User: A glutamate on one helix of the target meets both framework and CDR residues of this nanobody. The target is a stress-response A/B barrel domain-containing protein from Pseudomonadota, possibly just one domain of it.

Target sequence: MRKASTAVFVASFAALAAAQAAPNVNMTVAETLKSELARMGPESFTSPDFKPGMVRHIVLFRYKDGTTEAQRAEIRQRFVALAEEARRGGQPYIVSIETGRQTSGEGVDRGFEEAFVVTFRSEGDRNYYVGTPIVTDPKFVDTAHQGFKEFVGPFLAQDNGVLVFDFAVDGGAEAH

Starting nanobody: EVQLVESGGGLVQAGGSLRLSCVASGIISRPYMLAWYRQPPGNERDWVATIFVGNAKYADSVKGRFTVSRDNAKNTLYLQMNSLEPEDTATYYCWDMTLFIWGQGTLVTVSS

Here is the predicted structure of the unmutated complex.
């Protein structure tokens, strides 16, 4: 009677270890962020020191029909004001918020009308600003951003009124 | 496909009570930031209340009369409305503040 089961277990263990080393290749951004949060805890994950470097948080809005220019101007004013109103430990942490209206004529804008680019000094600051669904501990989430969402919600198109794209600036050049 | 479905609206006498429900379905297994809004006939949609994890916030016009709560096991947000007044007549909407998704609304009519 030959028992090759021990050799199969050894090979299975090595294959399992290799598979565990490979899951990062197949993980979504959200899964990666949740894994980092679980490993570090929310204080470290939202720290200004977590992954320092410029991070762009891009937000595109599509408004519901009938949203007036005065309402759009107030939305822009309030969004930009978050650069001063969003604070942690009493200090502003947002580097800048830039805004502009859609001027592309290419026909691939998907109806998005205005853009906002929020710049942070680290992924930790971005994680604090964004909060849910990744960071759910209220101690580590920005409340000024929450208040802005409460204000802007009724003006956004009911279906697909927001698009978000985040990136860390890698290998880019900055001009002075 | 993510949906929010409001229910529990109807006709009620002034001074009465109603409880509205908002059931989240689809990829939202744990809605974190949910809000109630209301749209009176012929008017804009107004913020009523927000719940974030365990913290609730209310518009001044409803404080002390309305209570928001959630049942995470059922993915359901509730709005308990007490001491209703004719001015509370509106279509009530649920909104997921994380995904920017609205429900279809439920009508509440408060008669004098």
């Amino acid at each position: 009677m030959r028992k090759a089961s021990t050799a199969v277990f050894v090979a299975s263990f090595a294959a399992l270890a290799a598979a565990q080393a490979a899951p990062n290749v197949n993980m979504t951004v959200a899964e990666t962020l949740k894994s980092e949060l679980a490993r570090m805890g929310p204080e470290s994950f939202t720290s200004p020191d977590f992954k320092p470097g410029m991070v762009r948080h891009i937000v595109l809005f599509r408004y519901k029909d009938g949203t007036t220019e005065a309402q759009r101007a107030e939305i822009r004013q309030r969004f930009v004001a978050l650069a001063e109103e969003a604070r942690r430990g009493g200090q502003p942490y947002i580097v800048s918020i830039e805004t502009g209206r859609q001027t592309s004529g290419e026909g691939v804008d998907r109806g998005f009308e205005e853009a906002f680019v929020v710049t942070f000094r680290s992924e930790g600051d971005r994680n604090y600003y964004v909060g849910t669904p990744i960071v759910t501990d209220p101690k580590f989430v920005d409340t000024a951003h929450q208040g802005f969402k409460e204000f802007v919600g009724p003006f956004l198109a009911q279906d697909n009124g927001v698009l978000v794209f985040d990136f860390a600036v890698d290998g880019g050049a900055e001009a002075h | 496909e993510v949906q929010l479905v409001e229910s529990g609206g109807g006709l009620v006498q002034a001074g009465g009570s109603l409880r509205l429900s908002c059931v989240a379905s689809g990829i939202i297994s744990r809605p974190y930031m949910l809000a109630w809004y209301r749209q009176p006939p012929g008017n804009e949609r107004d913020w009523v209340a927000t719940i974030f994890v365990g913290n609730a916030k209310y518009a001044d016009s409803v404080k002390g009369r309305f209570t928001v709560s959630r049942d995470n096991a059922k993915n359901t947000l509730y709005l308990q409305m007490n001491s209703l007044e004719p001015e509370d007549t509106a279509t009530y909407y649920c909104w997921d503040m994380t995904l920017f998704i609205w429900g279809q609304g439920t009508l509440v009519t408060v008669s004098s």

How do they fit together?

Advisor: All the structures and binding outcomes here are computed predictions, not laboratory measurements. Numbering runs sequentially along each chain, without an antibody scheme.

That glutamate is the target's E150. The binder hydrogen-bonds to it through T50, forms a salt bridge through K57, and reaches its backbone through Y37. CDR1 and CDR2 lie against a target loop carrying T132, P133 and P138, while CDR3 covers the area around K149.

User: The first round swaps F to Y at position 100, in CDR3. What happens?

Advisor: The design is predicted to bind more tightly and becomes the best design so far. Both rings rest against the target's K149, L156 and V162. The added hydroxyl may suit a partly exposed site, but the contacts don't explain the gain.

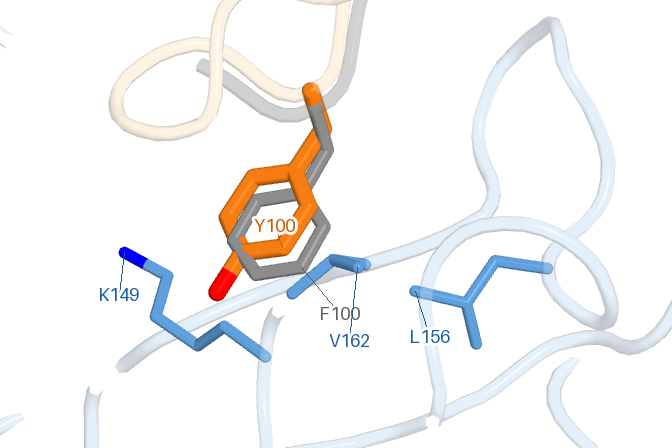
F to Y at position 100 beside K149, L156 and V162, with the old side chain gray, the new one orange and target residues blue. Throughout, dashed lines are the polar contacts of just the one model drawn; the text counts only contacts that most of the models share.

User: What about Y to N at position 32 in CDR1, with K to Y at position 57 in CDR2?

Advisor: Predicted binding is much weaker, so neither swap stays. The model finds no reliable placement for this variant. It gives up a ring lying on the target's T132, P133 and T136, and the charge paired with E150; either could matter.

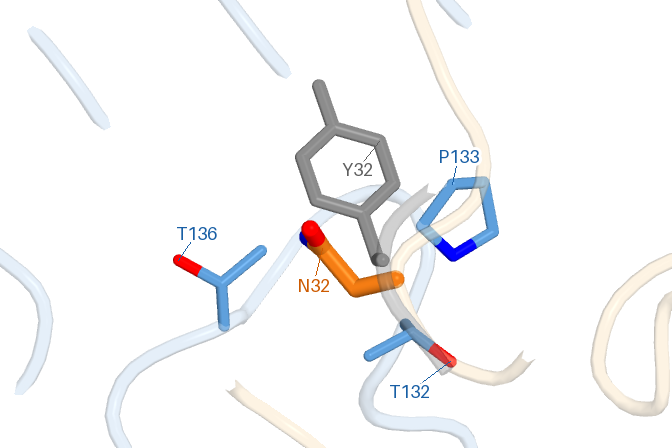
Y to N at position 32, with target residues T132, P133 and T136.

User: And Y to H at position 32, with T to Y at position 50 in CDR2?

Advisor: This pair is also predicted to bind far more weakly and is dropped. Its docking is uncertain. Tyrosine may be too bulky where the small T50 hydrogen-bonds to the target's E150, but this round cannot separate the swaps.

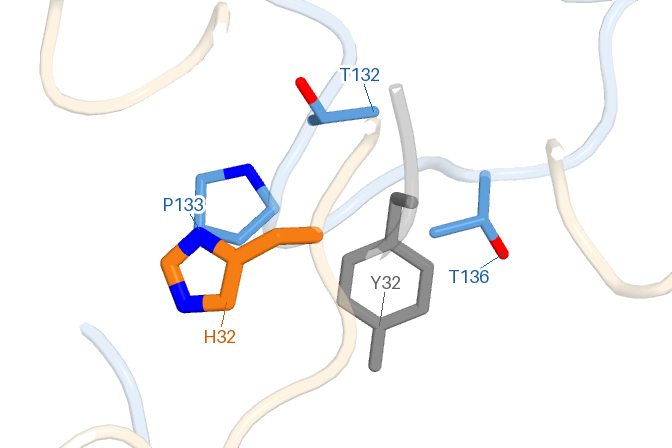
Y to H at position 32, with target residues T132, P133 and T136.

User: How about P to D at position 31 in CDR1, and T to D at position 98 in CDR3?

Advisor: Together they are predicted to bind more tightly, and both join Y100 in the best design so far. D31 touches the target's T136, whereas proline had no lasting contact. D98 keeps threonine's hydrogen bond to T132 and contact with P133, and adds a salt bridge to K149. That charge pairing is a plausible benefit, though neither swap appears alone. Nearby, the binder's V53 moves from P138 to T136, which Y32 leaves.

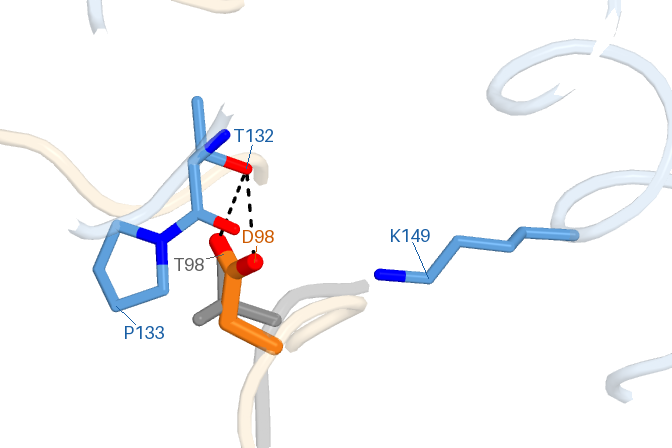
T to D at position 98, with target residues T132, P133 and K149.

User: What comes of Y to F at position 32, with W to E at position 95 in CDR3?

Advisor: The variant is predicted to bind much more weakly and is set aside. F32 still touches the target's P133, but E95 finds no steady partner where tryptophan lay on G153. The nanobody shifts, and its Y37 loses the hydrogen bond to E150's backbone. Glycine leaves backbone exposed for a broad ring to cover, so losing tryptophan may be responsible.

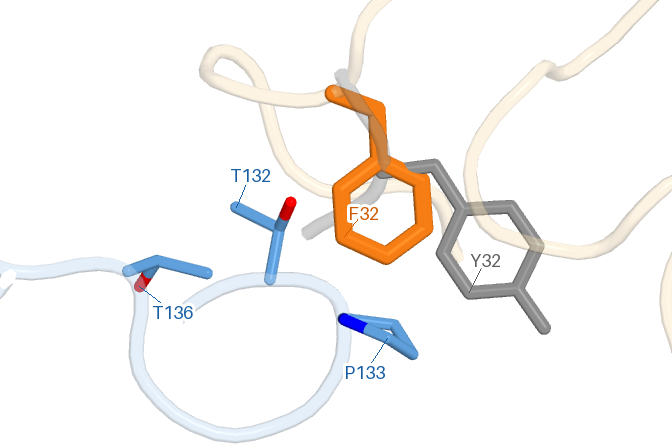
Y to F at position 32, with target residues T132, P133 and T136.

User: Suppose CDR1 takes Y to H at position 32 and M to A at position 33.

Advisor: The prediction is tighter binding, and both swaps enter the best design so far. H32 keeps tyrosine's contact with the target's P133. A33 only grazes T132 and Q146, where methionine packed, while the binder's D31 now reaches P133. Smaller side chains may let the loop settle better. Histidine's acceptance here also points suspicion at Y50 in the third round.

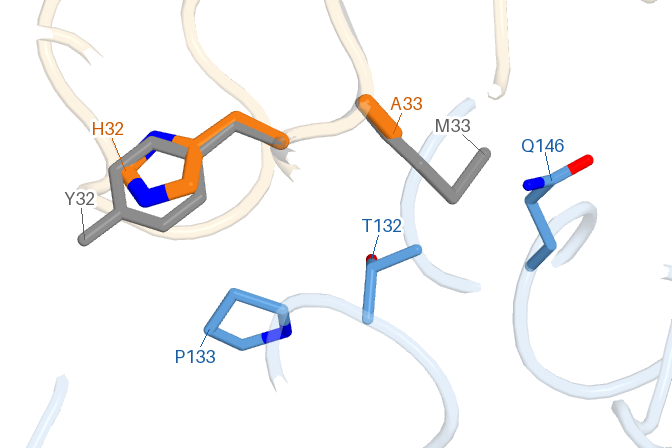
M to A at position 33 and Y to H at position 32, with target residues T132, P133 and Q146.

User: What do F to L at position 52 and K to R at position 57 do in CDR2?

Advisor: Predicted binding stays about the same, and neither is kept. L52 holds on to the target's T132 and T136 but misses P138 and V141, which phenylalanine reached. R57 preserves the positive charge and the salt bridge to E150.

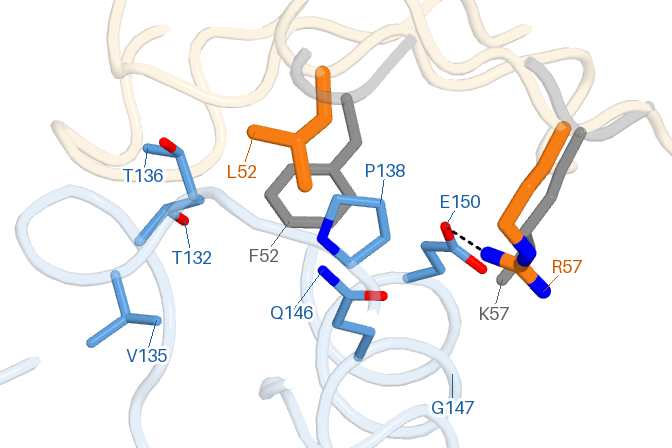
F to L at position 52 and K to R at position 57, amid target residues including T132, T136, P138 and E150.

User: And F to L at position 52 alone?

Advisor: Again the model sees little difference, so F52 remains. Leucine touches only the target's T132, while the binder's A33 settles against T132 and N55 against P138. These neighbors may make up for the missing ring.

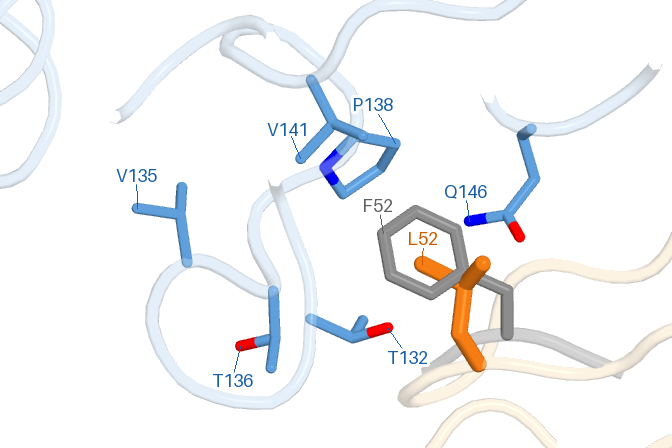
F to L at position 52, amid target residues including T132, T136, P138 and V141.

User: Another round combines V to G at position 53 in CDR2 with Y to F at position 100.

Advisor: It is predicted to bind about as tightly and is not adopted. Glycine largely gives up valine's contact with the target's T136, while F100 keeps L156 and V162. The first round's preference for tyrosine is not evident in this combination.

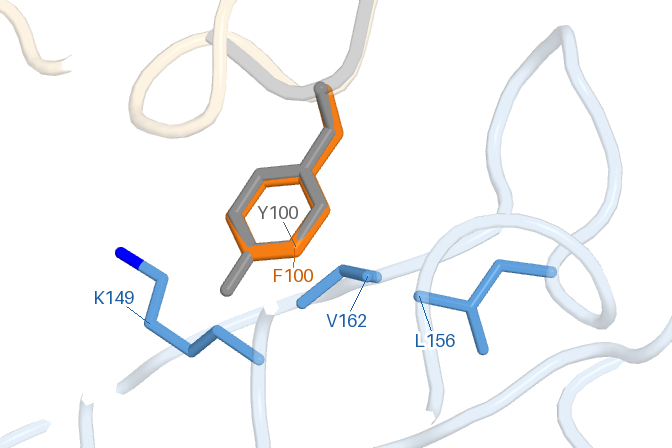
Y to F at position 100, with target residues K149, L156 and V162.

User: What about A to T at position 33, with T to Y at position 50?

Advisor: Much weaker binding is predicted, and both are discarded. T33 gains a hydrogen bond to the target's T132. Y50 leans on Q146 and E150 but loses threonine's hydrogen bond to E150, and the binder's F52 leaves P138. As in the third round, tyrosine may be crowding a polar site.

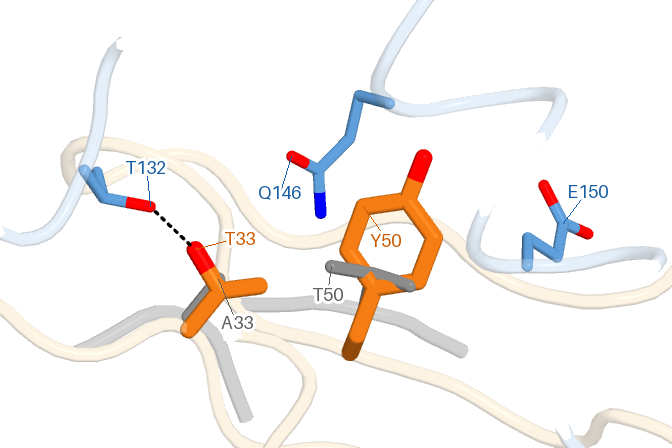
T to Y at position 50 and A to T at position 33, with target residues T132, Q146 and E150.

User: How does D to R at position 31 fare, alongside Y to F at position 100?

Advisor: Predicted binding is essentially unchanged, so neither carries forward. In the best design so far, D31 forms a salt bridge with the target's K34. Arginine puts a like charge there, but hydrogen-bonds to the backbone of P133 and I134, perhaps compensating. F100 retains L156 and V162 and also touches K149.

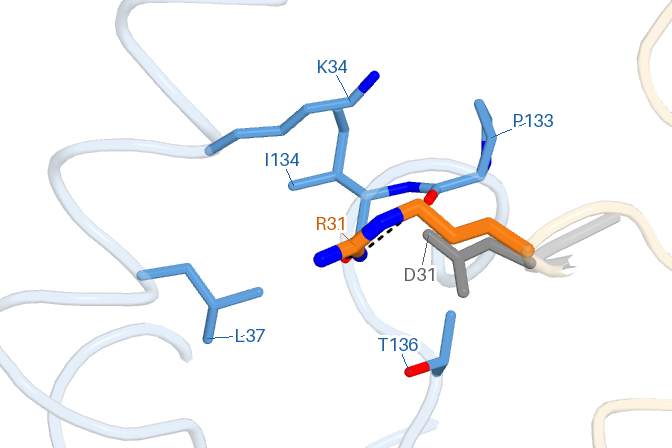
D to R at position 31, amid target residues including K34, P133, I134 and T136.

User: And D to Y at position 31, with K to S at position 57?

Advisor: That design is predicted to bind more weakly and is left behind. Y31 keeps the target's T136 but loses K34 and P133, and S57 hardly reaches E150. Both salt bridges disappear without replacement hydrogen bonds, which may explain the decline.

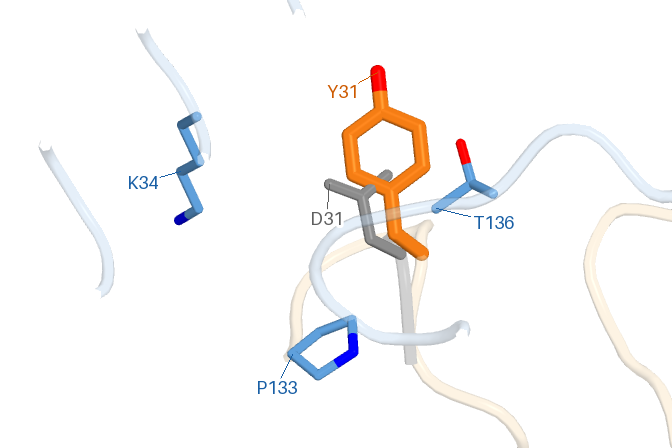
D to Y at position 31, with target residues K34, P133 and T136.

User: What happens with T to Y at position 50 and Y to E at position 100?

Advisor: The pair is predicted to bind far more weakly, so the best design so far stands. No dependable complex emerges. Glutamate seems ill suited to the target's hydrophobic L156 and V162, but Y50, replacing a hydrogen-bond partner of E150, could account for the result itself.

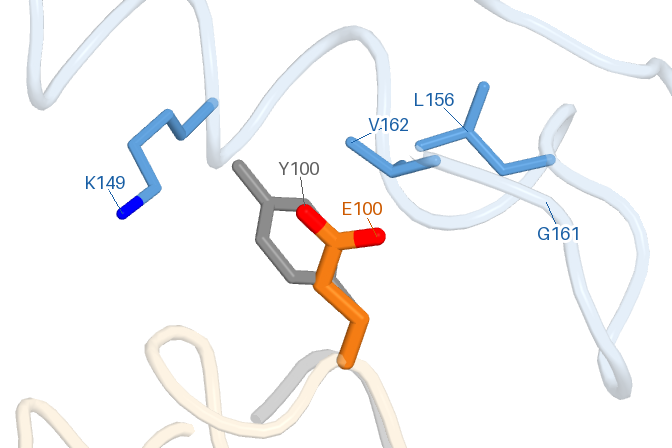
Y to E at position 100, overlaid on the earlier design's pose, with target residues K149, L156, G161 and V162.

User: Consider A to R at position 33, with D to M at position 98.

Advisor: These swaps are predicted to weaken binding greatly, and neither stays. The nanobody's position is unresolved. Methionine cannot reproduce aspartate's salt bridge to the target's K149 or its hydrogen bond to T132, and arginine brings bulk and positive charge near that lysine. Either might be to blame.

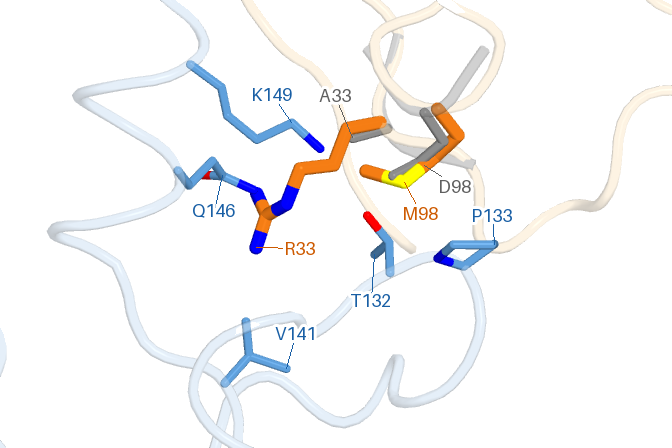
D to M at position 98 and A to R at position 33, overlaid on the earlier design's pose, amid target residues including T132, Q146 and K149.

User: What does Y to H at position 100 do by itself?

Advisor: It is predicted to bind more weakly, so tyrosine stays. Histidine still touches the target's L156 and V162, but K149 loses its hydrogen bond with the binder's M97 backbone and its salt bridge with D98. The smaller, more polar ring may support CDR3 less well.

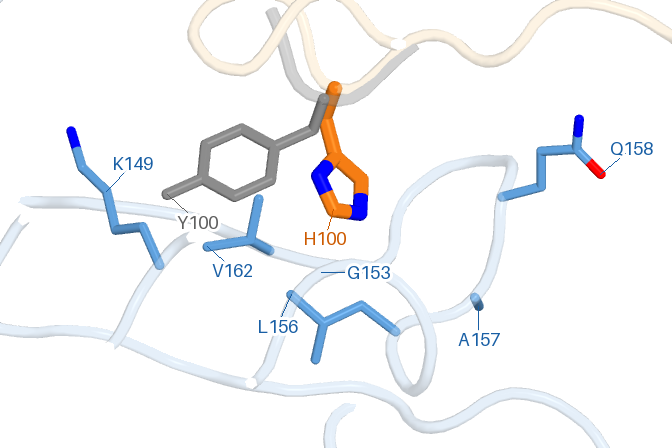
Y to H at position 100, amid target residues including K149, L156 and V162.

User: And G to D at position 54, in CDR2?

Advisor: The model predicts no real change in binding, and glycine is retained. Neither residue keeps steady contact with the target, though the binder's neighboring N55 now touches P138.

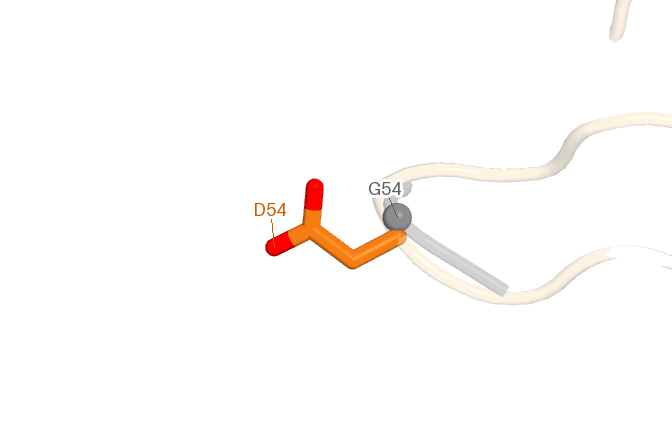
G to D at position 54, with no target residue near enough to draw.

User: How about F to R at position 52?

Advisor: Predicted binding holds level, and the swap is not taken up. Arginine leaves the target's T132, T136, P138 and V141 to hydrogen-bond with Q146 and form a salt bridge with E150. Polar contacts apparently offset the lost packing.

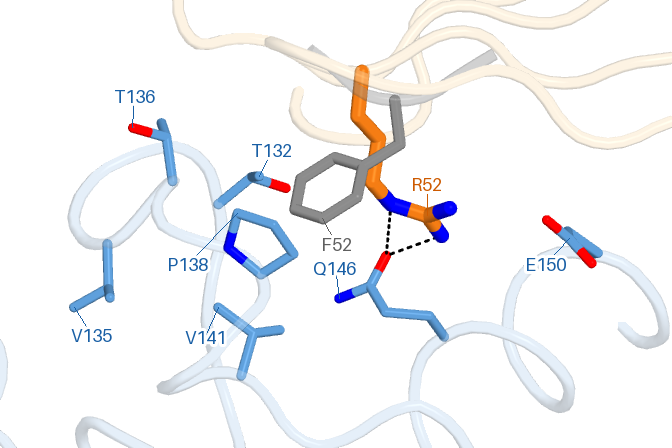
F to R at position 52, amid target residues including P138, V141, Q146 and E150.

User: What of N to Y at position 55 in CDR2, with Y to I at position 100?

Advisor: This round is predicted to bind about equally well, and neither swap is kept. Y55 rests on the target's P138, which asparagine only brushed, and hydrogen-bonds to Q146. I100 keeps V162 but loses L156. The binder's F52 leaves T132 and P138, and M97 loses its backbone hydrogen bond to K149. Gains and losses may cancel.

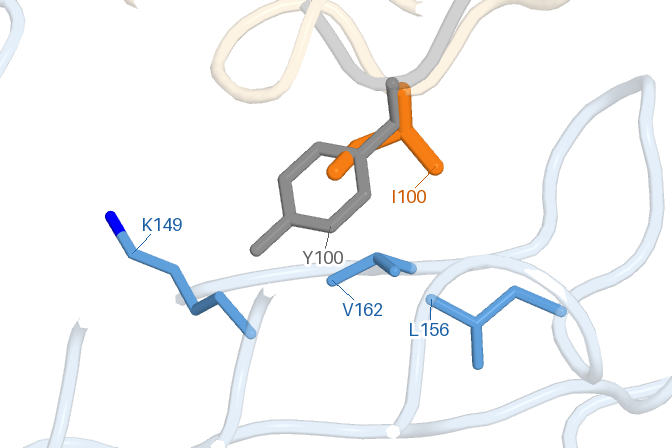
Y to I at position 100, with target residues K149, L156 and V162.

User: Which design comes out best overall?

Advisor: The sixth round's design, carrying D31, H32, A33, D98 and Y100. It is predicted to bind much more tightly than the start, with a confidently modelled interface.

Final sequence: EVQLVESGGGLVQAGGSLRLSCVASGIISRDHALAWYRQPPGNERDWVATIFVGNAKYADSVKGRFTVSRDNAKNTLYLQMNSLEPEDTATYYCWDMDLYIWGQGTLVTVSS

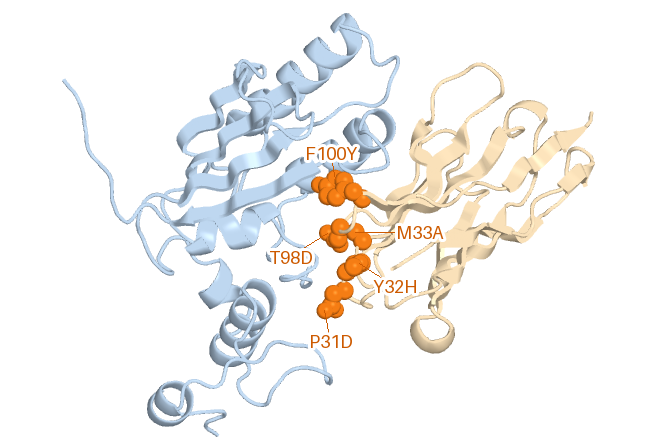
The whole final complex, with the target pale blue, the binder pale orange and side chains that differ from the start as orange spheres.

User: What does this target want from a binder?

Advisor: The predictions favor polar and oppositely charged partners for the target's K149 and E150: aspartate at binder position 98, threonine at 50, and lysine or arginine at 57, supported by hydrogen bonds from Y37 and the M97 backbone.

Around them, they favor keeping W95 and W102 over the target's G153, and a large, mostly hydrophobic residue at 100 against L156 and V162, with tyrosine preferred. In CDR1, the favored combination is D31 near the target's K34, H32 on P133, and a small A33. Positions 52 through 55 appear more permissive.

The predictions argue against histidine at 100. They also disfavor designs with tyrosine at 50, glutamate at 95, arginine at 33, or an uncharged replacement for K57 or D98, although those swaps appear only in pairs, so their individual costs remain uncertain.